The target was a DUF3168 domain-containing protein from Actinomycetes. Its binding site combined a helical stretch, neighbouring strands and two loops, placing hydrophobic surface beside a short run of charged residues.

Target sequence: MSVQQAATALEDALRHVDGARVYRDPAGAVADPPALLVGPPRLTWEGICGGPTSATFVVYVMAAMDERAVSRLWELVPVVAAAIDEHVRDAVVTEANPGVFDAGGNNLPSYELTVEVAL

Starting minibinder, 75 residues: SVEDYLERVERVLRKRFSDEQTDSIMDEVYRTLERHPSDDEERSRRIIIIGLQWGASEFVDPDDVEKLVKDLLAQ

Predicted starting complex, target first:
Amino acid sequence: MSVQQAATALEDALRHVDGARVYRDPAGAVADPPALLVGPPRLTWEGICGGPTSATFVVYVMAAMDERAVSRLWELVPVVAAAIDEHVRDAVVTEANPGVFDAGGNNLPSYELTVEVAL
Amino acid sequence: SVEDYLERVERVLRKRFSDEQTDSIMDEVYRTLERHPSDDEERSRRIIIIGLQWGASEFVDPDDVEKLVKDLLAQ
Repeated sequence: MSVQQAATALEDALRHVDGARVYRDPAGAVADPPALLVGPPRLTWEGICGGPTSATFVVYVMAAMDERAVSRLWELVPVVAAAIDEHVRDAVVTEANPGVFDAGGNNLPSYELTVEVAL
Repeated sequence: SVEDYLERVERVLRKRFSDEQTDSIMDEVYRTLERHPSDDEERSRRIIIIGLQWGASEFVDPDDVEKLVKDLLAQ
């Protein structure tokens, strides 16, 4: 599986999540929460030959900036993780960390899911 | 000012939470501001509220966090 195929598989898996849209651009994502975005991966080589053997992606899960943001993210993050696990055969969500997603002068409460994909 | 807003937020927190809880929440707020510096006061206020929500979520009932944030957003 190529890096590009892995990124596409993650995006396609995320499209199974009801109630959030998948974006490729950060500015679009922050304008339309709840939103999902696949960040660029960190690539790892485990051998002396060939291409990378794994990719570590960050999947951003964003909610509207209001009083219910934490509750909505705590509901949404497990659903996102489950969609990745169900639809991307060689992917594992290893952790999710709370944070702030910032783009285009906008800020949203977010979770950053670390997703490891075997290539 | 951002400093005035931080003082207001801290006063509101101390009315509702223990000193230890308030200090913990404010530590997270300051860390969040440090990670996301801005010269725009409205943007900084949003960052403060997000940091507050994350700081409080560790040990405060979600309903209490919602009420607090609603009050702060209402001005």

All structures and binding outcomes here were predicted by computation, and none was measured. In the starting model, binder helix 3 lay across the target's strands and helical stretch, while helix 4 met the charged loop at target D66, E67 and R68. Each variant was made from, and compared with, the best design so far, called the parent.

W54→M, in helix 3, underperformed the parent in silico by a wide margin. The tryptophan had rested against target V70, L73, P98 and Y111 and hydrogen-bonded to the G99 backbone. With methionine, no reliable binding arrangement was predicted, perhaps because its side chain reproduces neither the ring's shape nor its hydrogen-bond donor.

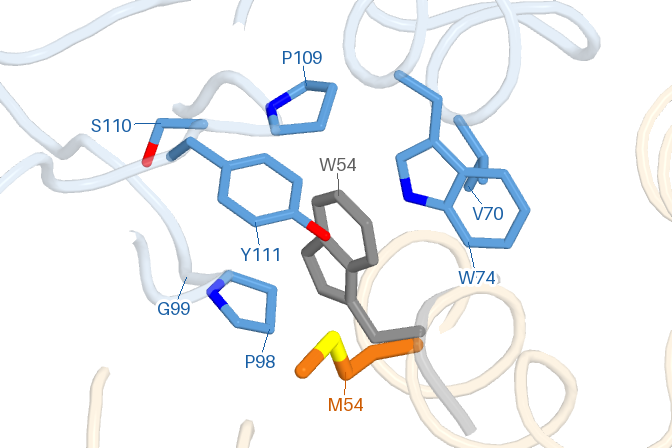
W54→M overlaid on the parent's pose, with the old side chain gray, the new one orange and target residues, including V70, P98, G99 and Y111, blue. Each close-up shows one of several predicted models, with close polar atoms joined by dashes; the text follows the consensus of the predictions, so the two can differ.

K70→F, in helix 4, performed on a par with the parent and was not kept. Both side chains lay against target E67, suggesting that the lysine's charge contributed little here.

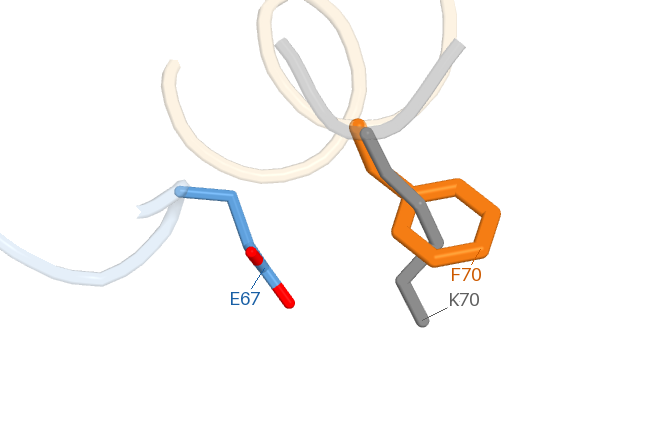
K70→F beside target E67.

Together, R46→K and E66→W underperformed severely in silico. Binder R46, in helix 3, had touched target M65 and hydrogen-bonded to the G105 backbone. Binder E66, in helix 4, had contacted target E67 and formed a salt bridge with R68. The variant could not be placed with confidence, and the effects of the two substitutions could not be separated.

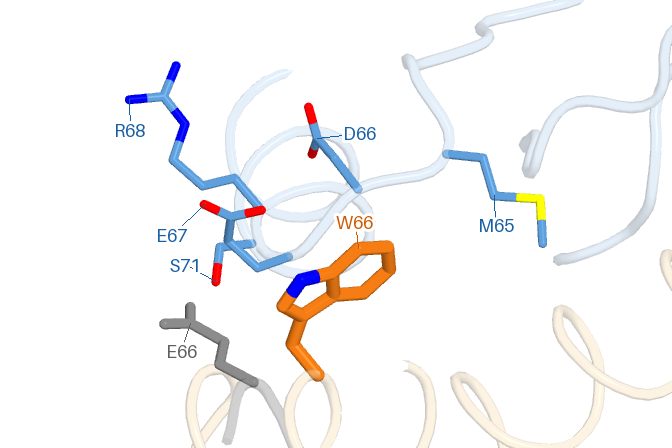
E66→W near target D66, E67 and R68.

The W54→I variant underperformed the parent. Its position on the target was uncertain, but a branched aliphatic side chain cannot donate the hydrogen bond that tryptophan made to target G99, and may have fitted poorly beside P98.

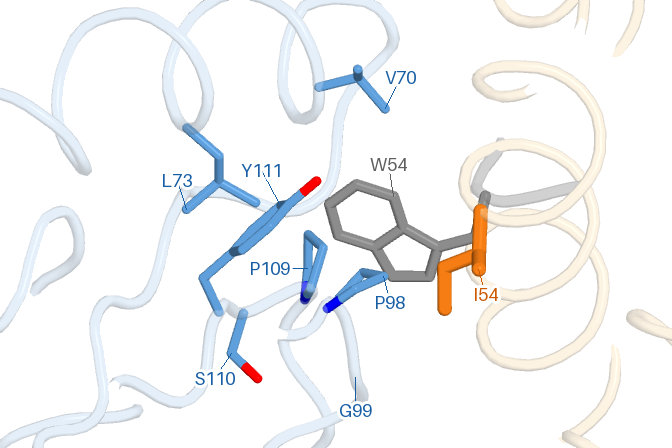
W54→I among target V70, L73, P98, G99 and Y111.

R46→L also underperformed in silico and left no dependable model of the complex. Leucine could in principle preserve the arginine's nonpolar contact with target M65, but it has no polar tip to offer the loop around G105. Hydrogen bonding may therefore matter at this position.

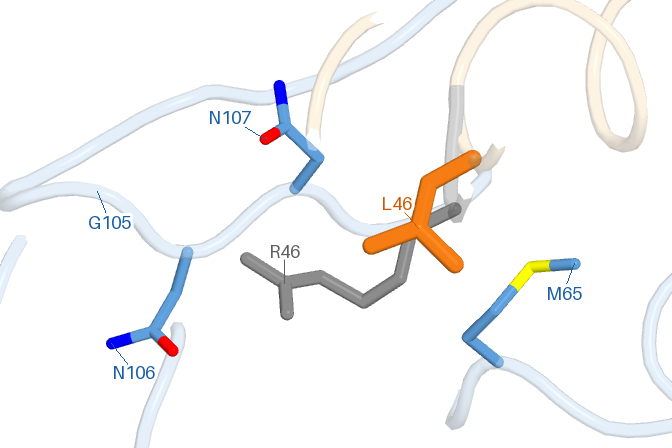
R46→L with target M65, G105, N106 and N107.

With W54→S, the design underperformed heavily. Serine probably left much of the surface at target V70, L73, P98 and Y111 uncovered, although the predicted complex was too uncertain to establish this as the cause.

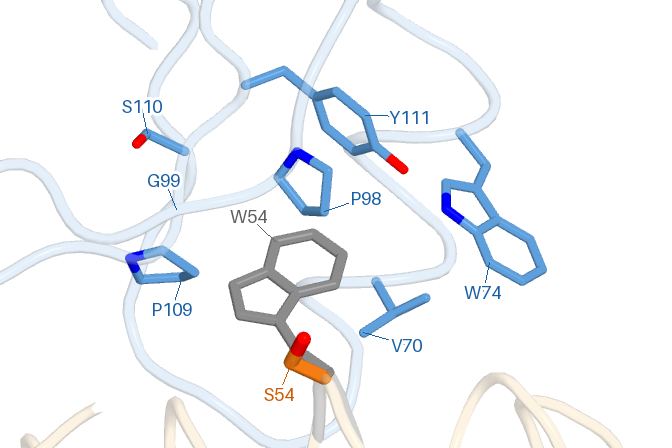
W54→S superimposed on the parent's pose, near target V70, P98, G99 and Y111.

Q53→M, in helix 3, outperformed the parent in silico and was carried forward. Glutamine had hydrogen-bonded to the backbone of target D66, whereas methionine settled against M65, A69 and V70. A flexible nonpolar chain appeared to suit this hydrophobic patch, enough to offset the lost hydrogen bond and the lost contacts of binder I47 and I50 with target N107.

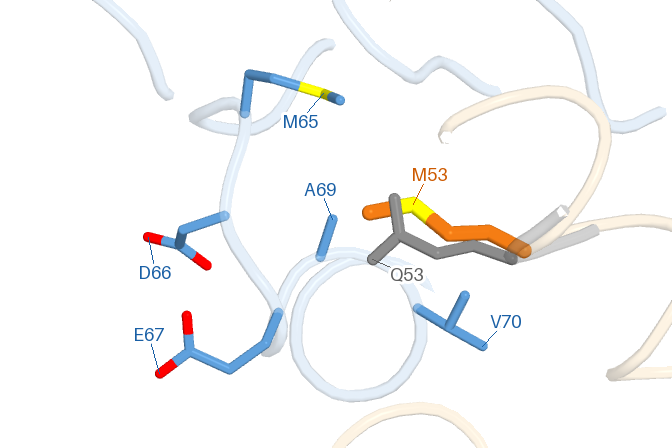
Q53→M beside target M65, D66, A69 and V70.

Binder L73→K, in helix 4, outperformed the M53 parent and replaced it. The leucine had only grazed target E67, while lysine formed a salt bridge with it. Complementing the acidic loop with a positive charge was the likely benefit, even though binder M53 lost contact with target V70.

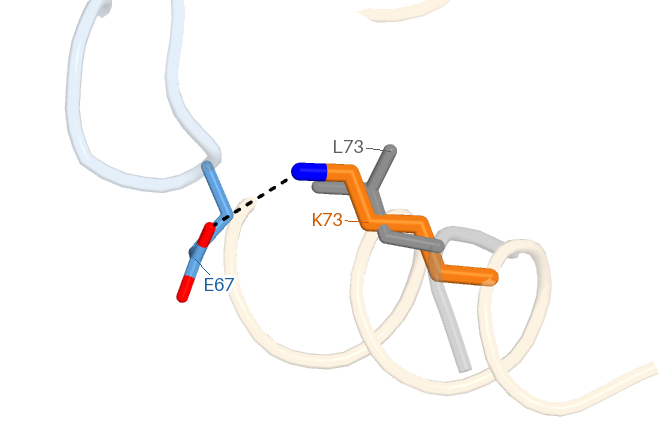
Binder L73→K next to target E67.

E66→D underperformed sharply in silico. The glutamate had lain against target E67 and R68, despite sharing the charge of E67. The shorter aspartate retained those neighbours and added hydrogen bonds to target S71 and the V70 backbone, while binder D63 also bonded to S71. Elsewhere, however, binder M53 exchanged target M65 for V70 and P109, and target E67 lost both its contact with binder V69 and its salt bridge to K73. The new hydrogen bonds seem to have come at the cost of more useful interactions.

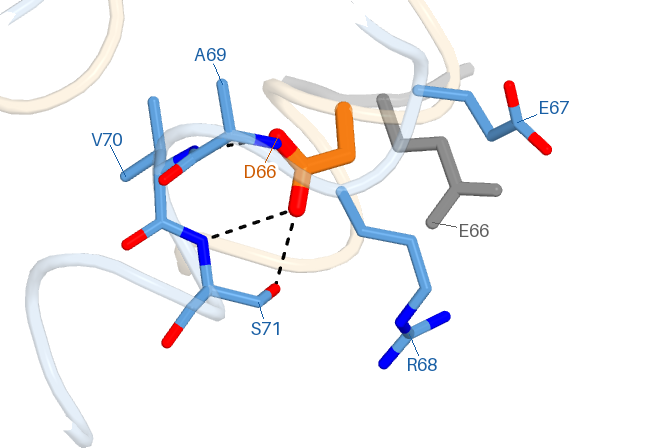
E66→D with target E67, R68, V70 and S71.

A variant combining S57→F and P62→Y greatly underperformed the parent. Binder S57, in helix 3, had touched target W74, and P62, in helix 4, had sat against target V70, S71 and W74. No trustworthy complex emerged. Two aromatic rings may have crowded the target helix, but neither could be blamed individually.

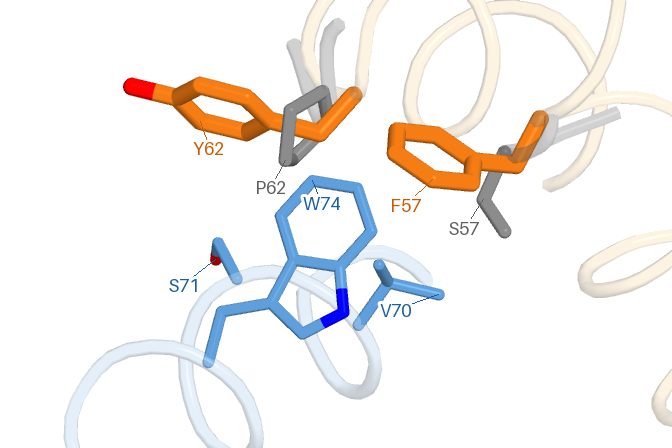
S57→F and P62→Y near target V70, S71 and W74.

S57→A roughly matched the parent in silico, and serine was retained. Alanine only brushed target V70 and W74, so neither the serine hydroxyl nor its closer contact with W74 appeared essential.

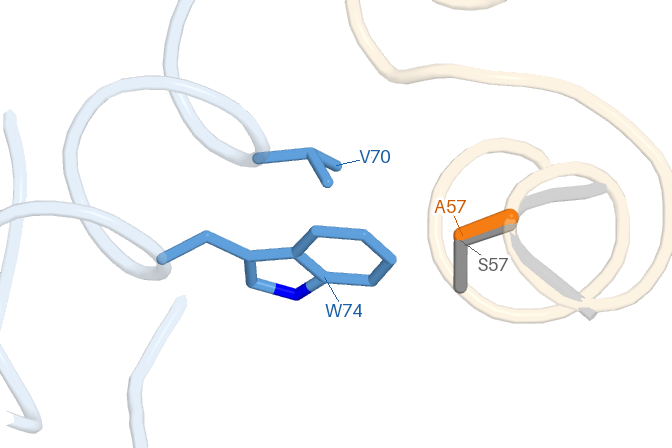
S57→A beside target V70 and W74.

At the same position, S57→Y underperformed by a large margin. The binder's placement became uncertain once the small residue facing target W74 was enlarged. Given the tolerance for alanine, this suggested too little room for an aromatic ring.

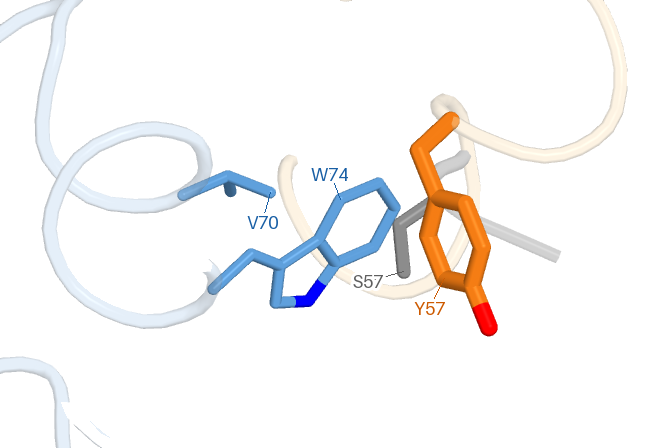
S57→Y with target V70 and W74.

W54→N came out about level with the parent and was not adopted. Of the tryptophan's contacts, asparagine kept only target P98, and the hydrogen bond to G99 disappeared. Binder M53 and V65 both gained contact with target V70, which may have compensated. A large ring was thus not indispensable in the predictions, although the contacts did not explain why asparagine in particular was tolerated.

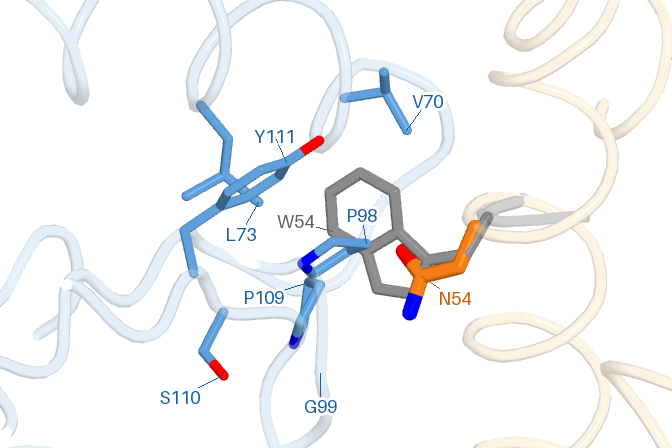
W54→N among target V70, L73, P98, G99 and Y111.

The reversion M53→Q underperformed in silico. Glutamine recovered its hydrogen bond to the target D66 backbone but gave up the methionine's contacts with M65 and A69. Although binder I50 now reached target N107 and binder S57 reached target V70, the result again pointed to a preference for nonpolar packing at position 53.

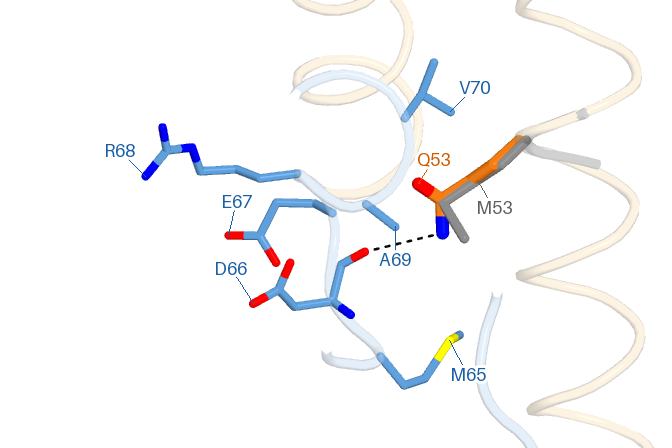
M53→Q near target M65, D66, A69 and V70.

Pairing W54→R with E66→Q gave a variant that underperformed drastically. Arginine brought a charge to a position that had faced the largely hydrophobic surface around target P98, while glutamine removed a negative charge beside target E67 and R68. Either could have contributed, and no credible binding geometry was available to distinguish them.

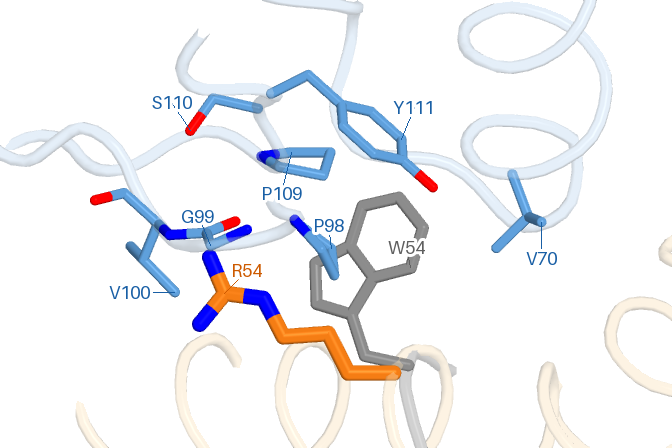
W54→R laid onto the parent's pose, with target V70, P98, G99 and Y111.

W54→Y with E66→R underperformed the parent in silico. Tyrosine contacted target V70, P98, G99 and P109 and hydrogen-bonded to the G99 and S110 backbones, but lacked the tryptophan's reach to L73 and Y111. Arginine stayed against target E67 but no longer touched R68, possibly through charge repulsion. Binder H36 and I47 gained interactions around target V100, while binder M53, P62 and V69 lost target A69, V70 and E67, respectively. The interface seemed to shift toward the strands, an effect that could not be assigned to either substitution alone.

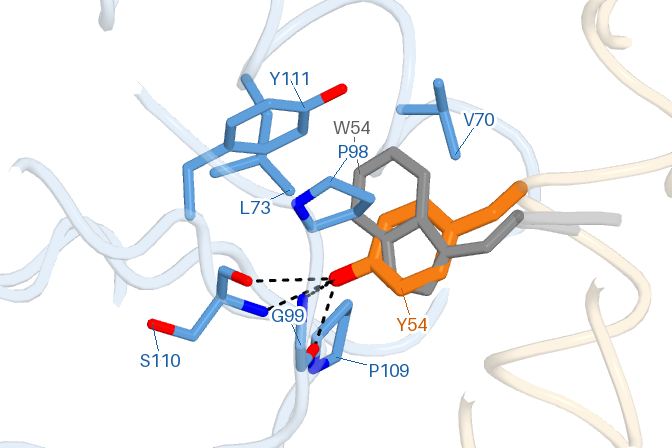
W54→Y among target V70, P98, G99, P109 and S110.

W54→Q strongly underperformed. Glutamine touched target P98 and hydrogen-bonded to the G99 and S110 backbones, but relinquished V70, L73 and Y111. Target N107 gained contact with binder I50 and lost the hydrogen bond that binder R46 made in the parent. Unlike the asparagine variant, this one showed no compensating contacts with target V70, which may partly account for the gap between two similar amides.

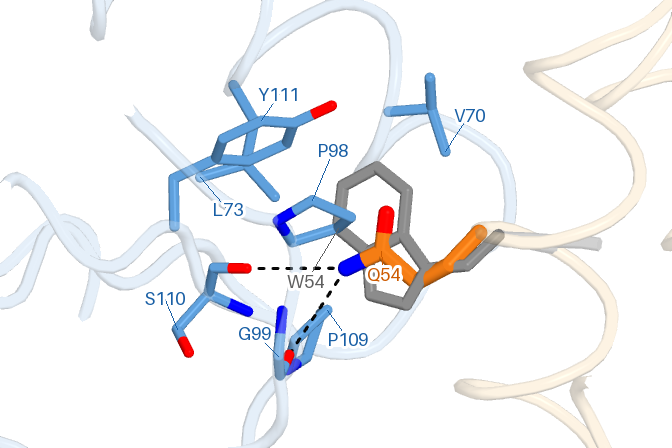
W54→Q with target V70, P98, G99, S110 and Y111.

R45→E and R46→Q, both in helix 3, together outperformed the parent in silico and were kept. Position 45 made no lasting target contact with either side chain. Glutamine at 46 preserved the hydrogen bond to target N107 while losing M65, and binder I50 regained contact with N107. A shorter polar residue may have fitted this loop better, or the reduced positive charge may have helped indirectly, but neither substitution was tested alone.

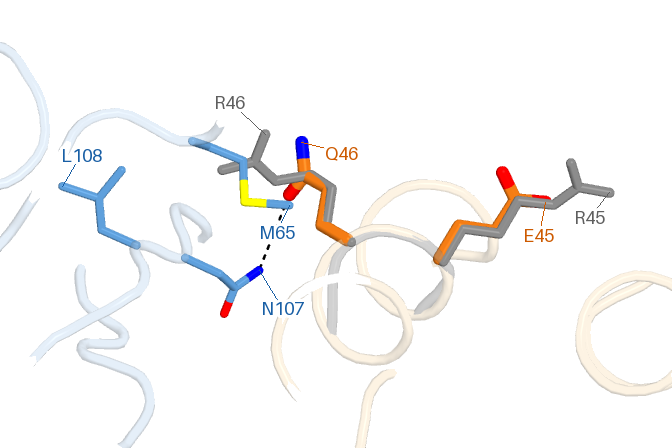
R45→E and R46→Q shown with target M65, N107 and L108.

The best design overall carried R45→E, R46→Q, Q53→M and L73→K. It far outperformed the starting design in silico, and its interface was predicted with confidence.

Final sequence: SVEDYLERVERVLRKRFSDEQTDSIMDEVYRTLERHPSDDEERSEQIIIIGLMWGASEFVDPDDVEKLVKDLKAQ

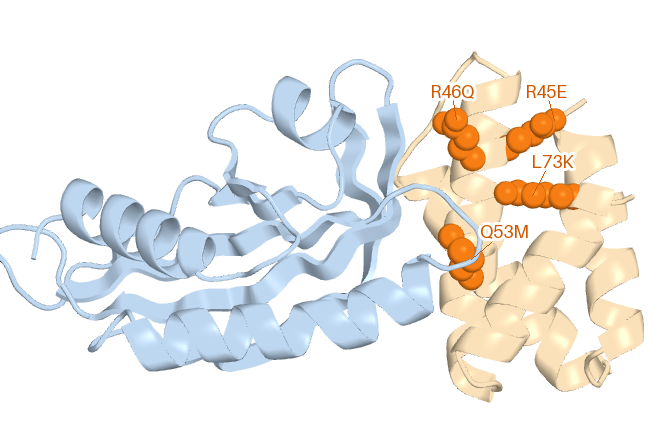
The whole final complex, with the target pale blue, the binder pale orange and side chains that differ from the start as orange spheres.

Overall, the predictions favored a hydrophobic centre on binder helix 3, with I49 and I50 covering target M65, I50 extending to target V100, L108 and P109, and methionine at 53 meeting target A69. Tryptophan at 54 spanned the target's helix and strands and hydrogen-bonded to G99; among the replacements tried, only asparagine matched it. Beside this centre, they favored a hydrogen-bonding residue at 46 facing target N107, with glutamine best when accompanied by binder E45.

On helix 4, the models preferred lysine at 73 to pair with target E67, and glutamate over aspartate at 66, while position 70 accepted lysine or phenylalanine. Near target W74, they favored serine or alanine at binder position 57, with P62 left in place. They disfavored aromatic bulk at 57, leucine at 46 and most replacements of W54, and added hydrogen bonds did not make up for lost hydrophobic packing.